# Interface mutations in a nanobody against a Rhizophagus TLDc domain-containing protein

Target, a TLDc domain-containing protein from Rhizophagus: MFADCIDKSLKMIPYKFNLIFRASRDGNTAETFYNKCNNKGATIIVVKIKGTNQLVGGYNPLDWDGGPIFKNTRNSFIFIFNDYRNINTGKIGRVTDASHAVGCNPYWGPIFGNGNDIARHPDYGWRSKPKSFPNLNIPKSFEIDDYEAFQVVKNRF

Starting nanobody, numbered sequentially along the chain: QVQLQESGGGLVQPGGSLRLSCAASGSIFRRNMMGWYRQTPGNQRELVATIASNRYTFYADSLKGRFTISRENAENTVYLQMNSLKPEDTAIYYCKYTIVGDDGSYDEYWGQGTQVTVSS

The two are predicted to dock like this:
Amino acid sequence: MFADCIDKSLKMIPYKFNLIFRASRDGNTAETFYNKCNNKGATIIVVKIKGTNQLVGGYNPLDWDGGPIFKNTRNSFIFIFNDYRNINTGKIGRVTDASHAVGCNPYWGPIFGNGNDIARHPDYGWRSKPKSFPNLNIPKSFEIDDYEAFQVVKNRF
Amino acid sequence: QVQLQESGGGLVQPGGSLRLSCAASGSIFRRNMMGWYRQTPGNQRELVATIASNRYTFYADSLKGRFTISRENAENTVYLQMNSLKPEDTAIYYCKYTIVGDDGSYDEYWGQGTQVTVSS
Repeated sequence: MFADCIDKSLKMIPYKFNLIFRASRDGNTAETFYNKCNNKGATIIVVKIKGTNQLVGGYNPLDWDGGPIFKNTRNSFIFIFNDYRNINTGKIGRVTDASHAVGCNPYWGPIFGNGNDIARHPDYGWRSKPKSFPNLNIPKSFEIDDYEAFQVVKNRF
Repeated sequence: QVQLQESGGGLVQPGGSLRLSCAASGSIFRRNMMGWYRQTPGNQRELVATIASNRYTFYADSLKGRFTISRENAENTVYLQMNSLKPEDTAIYYCKYTIVGDDGSYDEYWGQGTQVTVSS
């Protein structure tokens, strides 16, 4: 479901999305995220906001590695669907501060943006503060139903 | 500020072992990472291994299995056990201390480096 919505928003790119992590299945810790997602190449992170039909997330074209570093890329983006059942509610924002596109942090999990444009704080939960990506009106603080990581692989066929 | 004192480098034969240590002092933070990086002349420093204060570890792929990182939190000391050493492991090994702030920010401190030489 979620991957199909994102794929359609990305304009028929011939990519395959392999589920490699789901917090409800694998555990909702930074350690479990990195154990499943390290060195898997490009990934899409999809977060379902509790009590809504909203999805938020981001694309990391680089490896996750669990180190406390920001990685430089111009190809990362974040997104929101205000209603995941309606693909037309989607907005995509490409990174504007490439040197802080994605961050790895063994206490947090995946990080998009230097301002934590989308990130899970270890003490306060999921937050969004626009800085390195355009403001997509993602809720500033939210609880989630689940989040997932999909490996993005070019379709061989 | 954080100061780092490295030790344990030296000359070793191929197939031998060394144990590096690095003690951190000064302003110690509960969420921190310690790690080892190495550098050969003309190249950028490359990650060897890191260990967080919660004991989460990460290794460079090429070194997994030969090197083991560990730490003693009471003494803020990180160790790198290097086994089955090869001439290509010859480098200056640097300790790094990274403060992970409550806002997700990072502050990094580097040691002076310790030379490891594996003679053929």

All structures and binding changes were predicted by computer, not measured.

## CDR2 and the neighboring loops

The Arg31→Leu/Tyr56→Pro/Phe58→Leu/Thr98→Asn variant was predicted to compromise binding. It could not be placed reliably on the target, so only the original contacts offered clues. Binder Arg31 had formed a salt bridge with target Asp123, while binder Tyr56 had rested against target Glu31, Tyr34 and Pro106. Losing that charge and ring may have been costly, and the starting design remained the current lead.

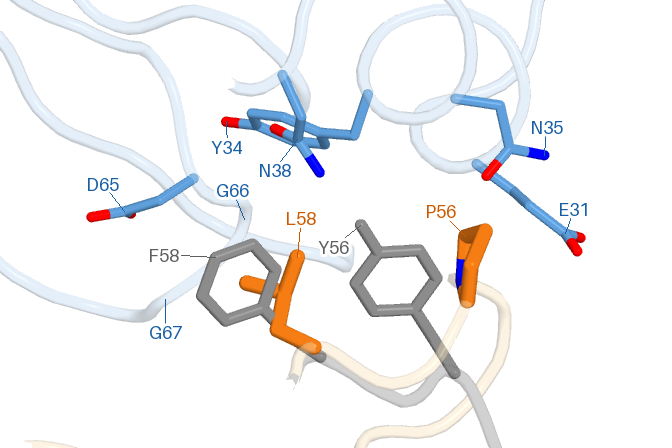
Tyr56→Pro/Phe58→Leu overlaid on the earlier pose near target Glu31, Tyr34 and Asp65, with old side chains gray, new ones orange and target residues blue. These views use one predicted model apiece and draw its polar contacts as dashes; the text follows the consensus of the predictions, so the two can differ.

For Arg31→Leu/Ser53→Ile/Tyr106→Val, the modelled interface bound worse, and the variant was dropped. Its geometry was uncertain, but leucine could not keep the salt bridge, and isoleucine lacked the hydroxyl that binder Ser53 had offered target Tyr107. Valine was probably also too small to cover target Pro68, Ile69 and Phe70 as binder Tyr106 had.

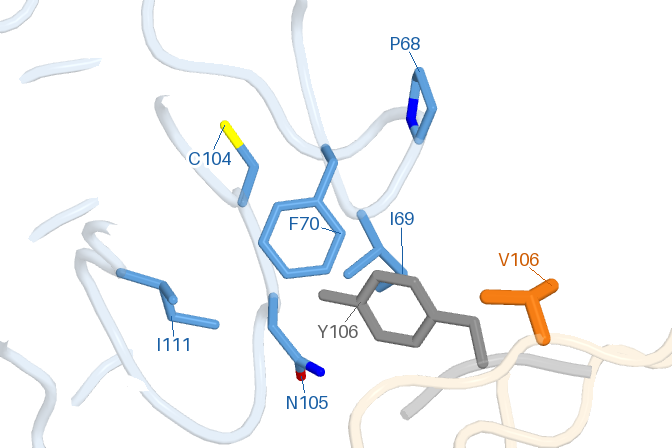
Tyr106→Val beside target Pro68, Ile69 and Phe70.

Given Met33→Glu/Phe58→Arg/Tyr106→Phe, the nanobody was expected to bind better, and this variant became the current lead. Binder Phe58 had lain against target Asn38 and Asp65, whereas arginine reached target Gly66 and Gly67 and hydrogen-bonded to the Gly67 backbone. Glycines leave the backbone accessible, which may suit a long hydrogen-bond donor. Binder Phe106 kept the ring packing but gave up hydrogen bonds to target Cys104 and Asn105. Binder Glu33 still touched target Pro68 but not Pro106. No single mutation could be credited.

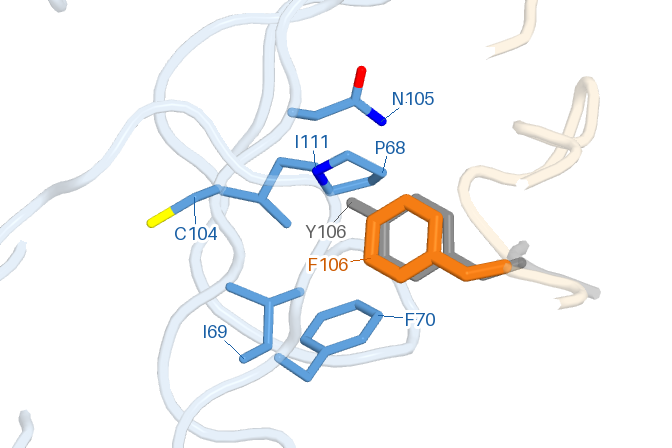
Tyr106→Phe among target Pro68, Phe70, Cys104 and Asn105.

## CDR1 and the glycine-rich target loop

With Arg30→Ile/Arg31→Ala/Thr98→Asp/Val100→Tyr, predicted binding was severely impaired, and the current lead was kept. No dependable complex emerged. Both binder arginines had paired with target Asp123, and binder Thr98 had touched target Pro68. Removing those salt bridges while placing an acid near a nonpolar ring plausibly contributed.

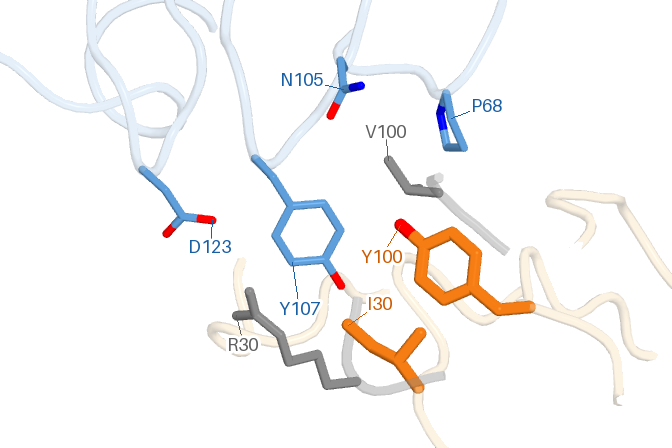
Arg30→Ile/Val100→Tyr overlaid on the earlier pose near target Pro68, Tyr107 and Asp123.

The Arg30→Lys/Tyr56→Ser variant bound far worse in the model and was discarded. Its position on the target was unresolved. Lysine preserved the charge facing target Asp123, but serine could hardly replace a ring spanning target Glu31, Tyr34, Gly66 and Pro106, making it the likelier cause.

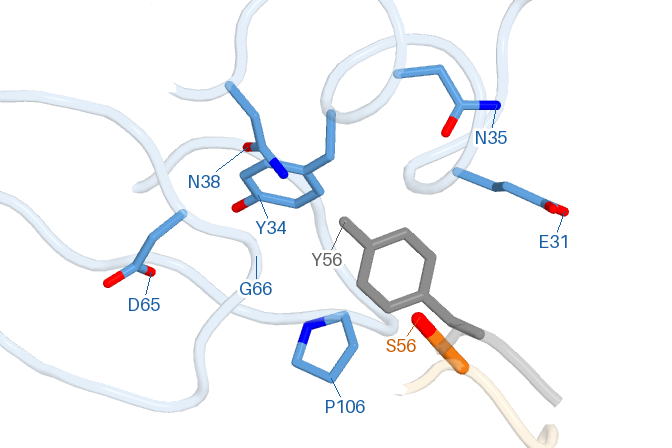
Tyr56→Ser beside target Glu31, Tyr34 and Pro106.

A nanobody carrying Asn32→Tyr/Arg58→Tyr was expected to bind much more weakly and was set aside. With no trustworthy structure, one possible explanation was that tyrosine could not reproduce the bond from binder Arg58 to the target Gly67 backbone. Binder Asn32 had bonded to target Tyr107 through its own backbone, so the effect of changing its side chain was unclear.

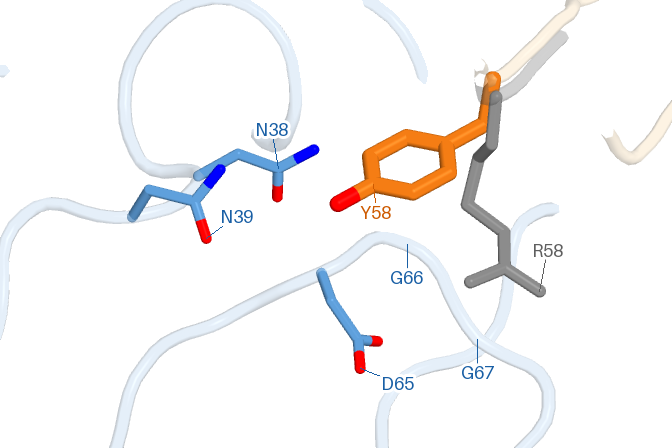
Arg58→Tyr overlaid on the earlier pose near target Asp65, Gly66 and Gly67.

Arg31→Tyr/Arg58→Phe/Ser105→Gly/Phe106→Tyr was predicted to weaken binding greatly and was not retained. The variant found no well-defined placement. It restored the starting residues at binder positions 58 and 106 and removed a salt bridge to target Asp123, probably compounding the losses. Binder Ser105 had made no consistent contact.

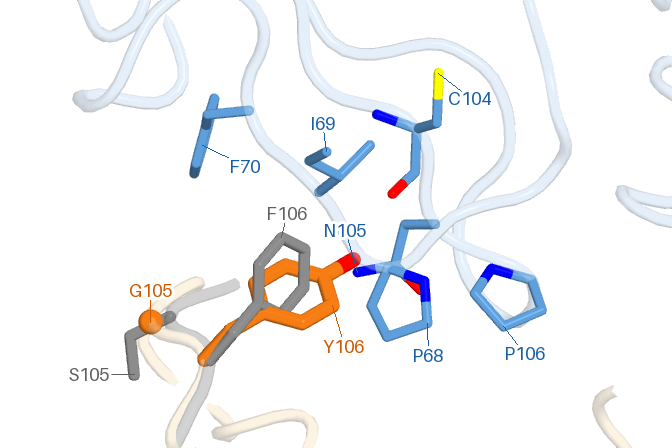
Ser105→Gly/Phe106→Tyr overlaid on the earlier pose near target Pro68, Ile69 and Phe70.

For Asn54→Glu/Arg58→Asn/Asp103→Leu, computed binding was far poorer, leaving the current lead in place. The new contacts could not be established. Binder Asn54 had hydrogen-bonded to the target Pro106 backbone, and glutamate lacks its side-chain donor. Asparagine at binder position 58 may have been too short to reach target Gly67, while binder Asp103 had only grazed target Trp108 and Asn116.

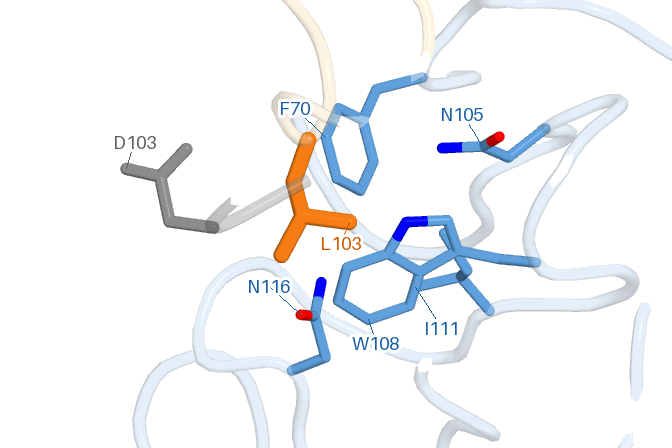
Asp103→Leu overlaid on the earlier pose near target Trp108 and Asn116.

Given Ala52→Leu/Tyr56→His/Arg58→His/Asp103→Gly, the nanobody was expected to bind far worse and was not pursued. Its binding mode was uncertain. Binder Ala52 had fitted against target Pro106 and Tyr107, where leucine may have been too bulky, and the histidines offered less surface than tyrosine and less reach than arginine.

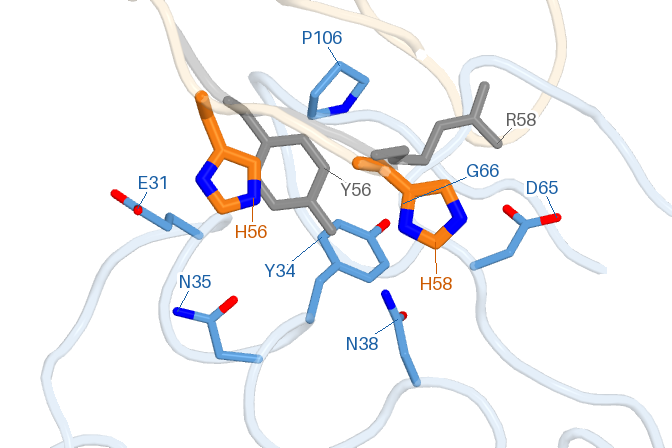
Tyr56→His/Arg58→His overlaid on the earlier pose near target Tyr34, Asp65 and Gly66.

## CDR2 and CDR3 around target Pro106, Tyr107 and Trp108

Gly101→Tyr/Gly104→Ala was predicted to improve binding, and the variant became the current lead. Binder Gly104 had only brushed target Phe70 and Trp108, whereas alanine packed against Trp108. Binder Val100 also gained contact with that tryptophan, although binder Phe106 lost contact with target Asn105. Binder Tyr101, like the glycine before it, hardly met the target. Better nonpolar coverage of the indole ring, or a stiffer loop with fewer glycines, could explain the gain.

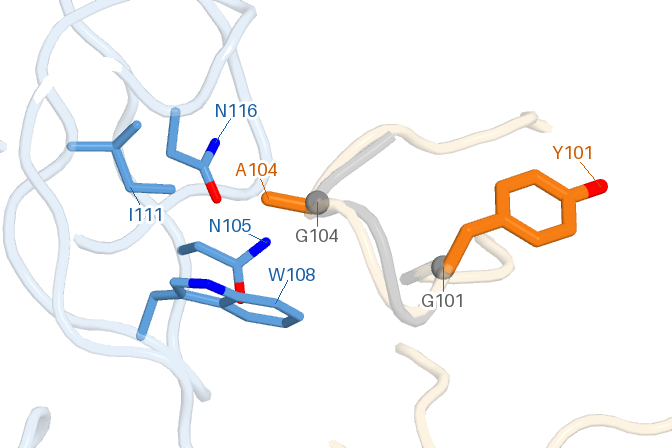
Gly101→Tyr/Gly104→Ala near target Asn105, Trp108 and Asn116.

The Ala52→Asn/Tyr56→Gln/Asp103→Asn interface was computed to bind much worse, and the mutations were dropped. No reliable arrangement was obtained. Polar amides were probably poor substitutes for the methyl group and ring that had both lain against target Pro106.

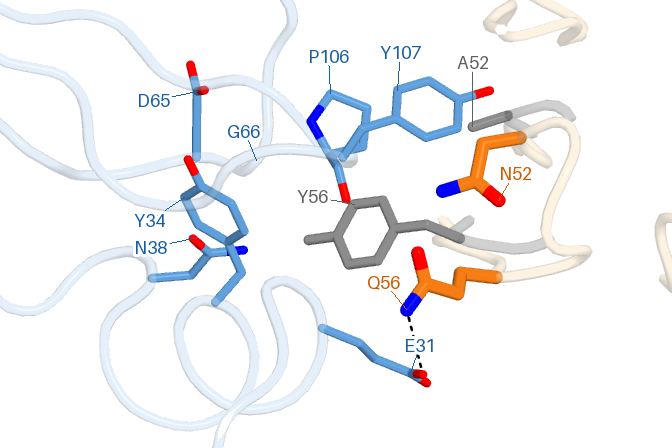
Ala52→Asn/Tyr56→Gln near target Tyr34, Pro106 and Tyr107.

With Tyr56→Asp/Asp102→Asn/Phe106→His, the nanobody was expected to bind far more weakly, so the current lead stood. The complex was poorly defined. Neutralizing binder Asp102 might have eased repulsion from target Asp123, but any benefit was masked. Aspartate replaced a binder ring beside the acidic target Glu31, and histidine brought polarity to the side chain facing target Pro68, Ile69 and Phe70, both plausible liabilities.

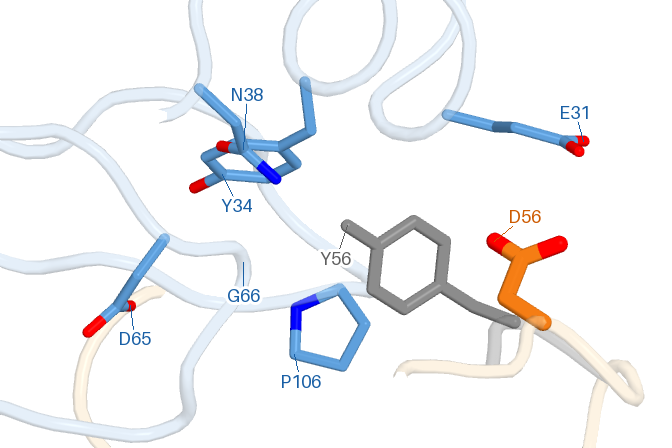
Tyr56→Asp overlaid on the earlier pose near target Glu31, Tyr34 and Asp65.

Glu33→Met/Arg58→Phe/Val100→Phe/Ala104→Gly was predicted to compromise binding heavily and was discarded. Binder Met33 added contact with target Gly67 and Pro106, and binder Phe100 reached target Asn105 and Pro106. However, binder positions 100 and 104 no longer packed against target Trp108, binder position 58 lost its bond to target Gly67, and binder Asp102 lost its side-chain bond to target His121. The new packing apparently did not compensate.

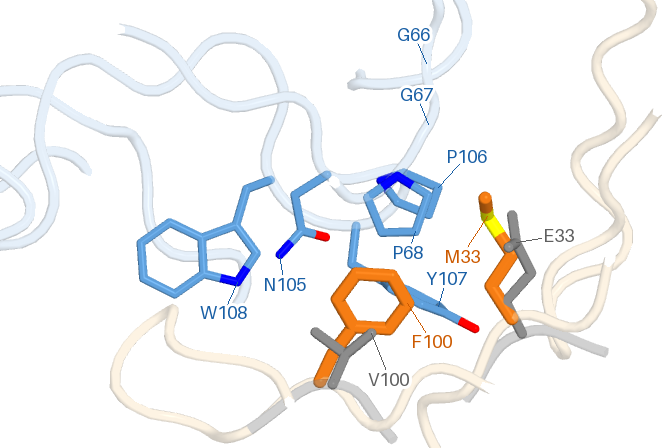
Glu33→Met/Val100→Phe among target Pro68, Pro106, Tyr107 and Trp108.

For Arg31→Tyr/Arg58→Asn/Ala104→Gly/Phe106→Tyr, modelled binding was far worse, and the current lead was unchanged. Although the variant could not be positioned with confidence, it had lost side chains that engaged target Asp123, Gly67 and Trp108, suggesting damage across the interface.

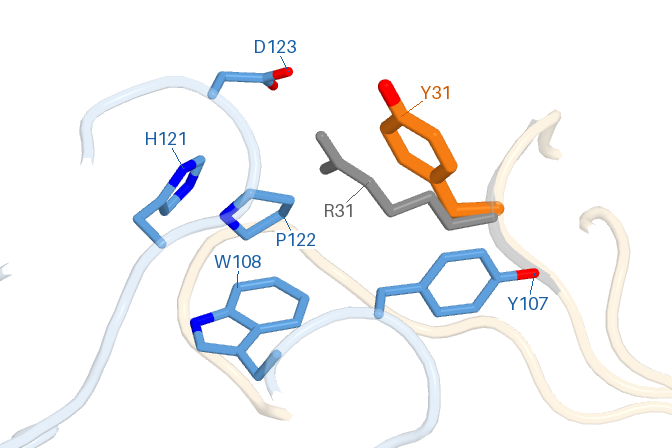
Arg31→Tyr overlaid on the earlier pose near target Tyr107, Pro122 and Asp123.

Given Ser53→Thr/Arg55→Gly/Tyr56→Phe/Val100→Ile, the nanobody was expected to bind better and became the current lead. Binder Thr53 preserved the hydrogen bonds to target Tyr107. Binder Phe56 kept the tyrosine's packing without its bond to target Asn38, suggesting that the ring mattered more than the hydroxyl. Binder Ile100 added target Pro106 while retaining Pro68, Tyr107 and Trp108, and binder position 55 made no lasting contact before or after. The extra nonpolar packing may have helped, but its effect was not isolated.

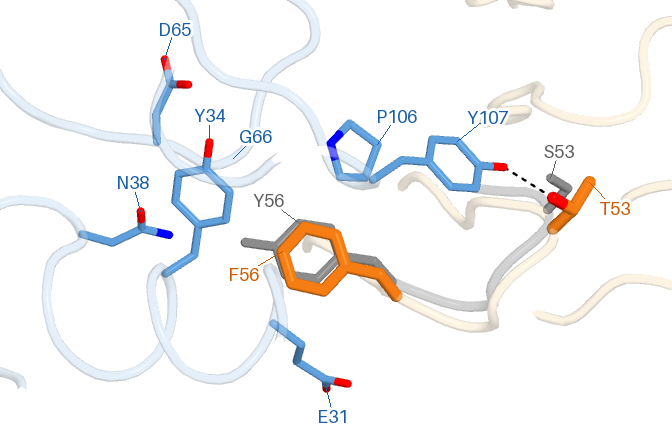
Ser53→Thr/Tyr56→Phe near target Tyr34, Asn38 and Tyr107.

## Positions bordering the interface

Ile28→Leu/Ile99→Ala was predicted to leave binding essentially untouched and was not adopted. Neither binder position had a persistent target contact in either form, consistent with the neutral result.

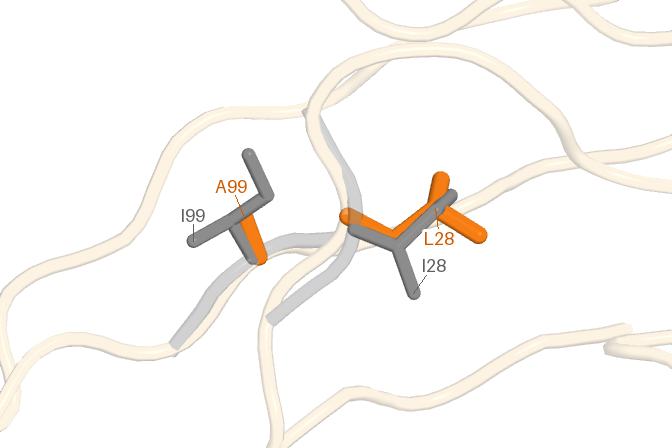
Ile28→Leu/Ile99→Ala, with no target residue close enough to be drawn.

## The whole interface

The best design combined Met33→Glu/Ser53→Thr/Arg55→Gly/Tyr56→Phe/Phe58→Arg/Val100→Ile/Gly101→Tyr/Gly104→Ala/Tyr106→Phe. It was predicted to bind far better than the starting nanobody, with a confidently modelled interface.

Final sequence: QVQLQESGGGLVQPGGSLRLSCAASGSIFRRNEMGWYRQTPGNQRELVATIATNGFTRYADSLKGRFTISRENAENTVYLQMNSLKPEDTAIYYCKYTIIYDDASFDEYWGQGTQVTVSS

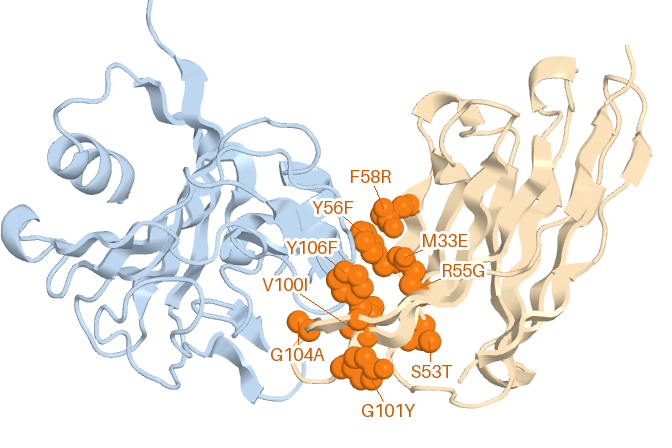
The final complex, with the target pale blue, the binder pale orange and side chains that differ from the start as orange spheres.

Because mutations came in groups, the preferences at individual positions remained inferences. The predictions favored six-membered aromatic rings at binder position 56, against target Tyr34 and Pro106, and at binder position 106, against target Pro68, Ile69 and Phe70. Phenylalanine sufficed at both. They also favored aliphatic side chains against target Trp108, supplied by binder Ile100 and Ala104, and a small residue at binder position 52.

Around this packing, the favored designs kept binder Arg30 and Arg31 opposite target Asp123 and binder Arg58 at the target Gly67 backbone. They also kept a small hydroxyl residue at binder position 53 for target Tyr107, and binder Asn54 for the target Pro106 backbone. The predictions argued against removing the binder's charge at position 31, replacing its Arg58, putting smaller or more polar residues in place of its rings at 56 and 106, or introducing an aromatic residue at its position 100.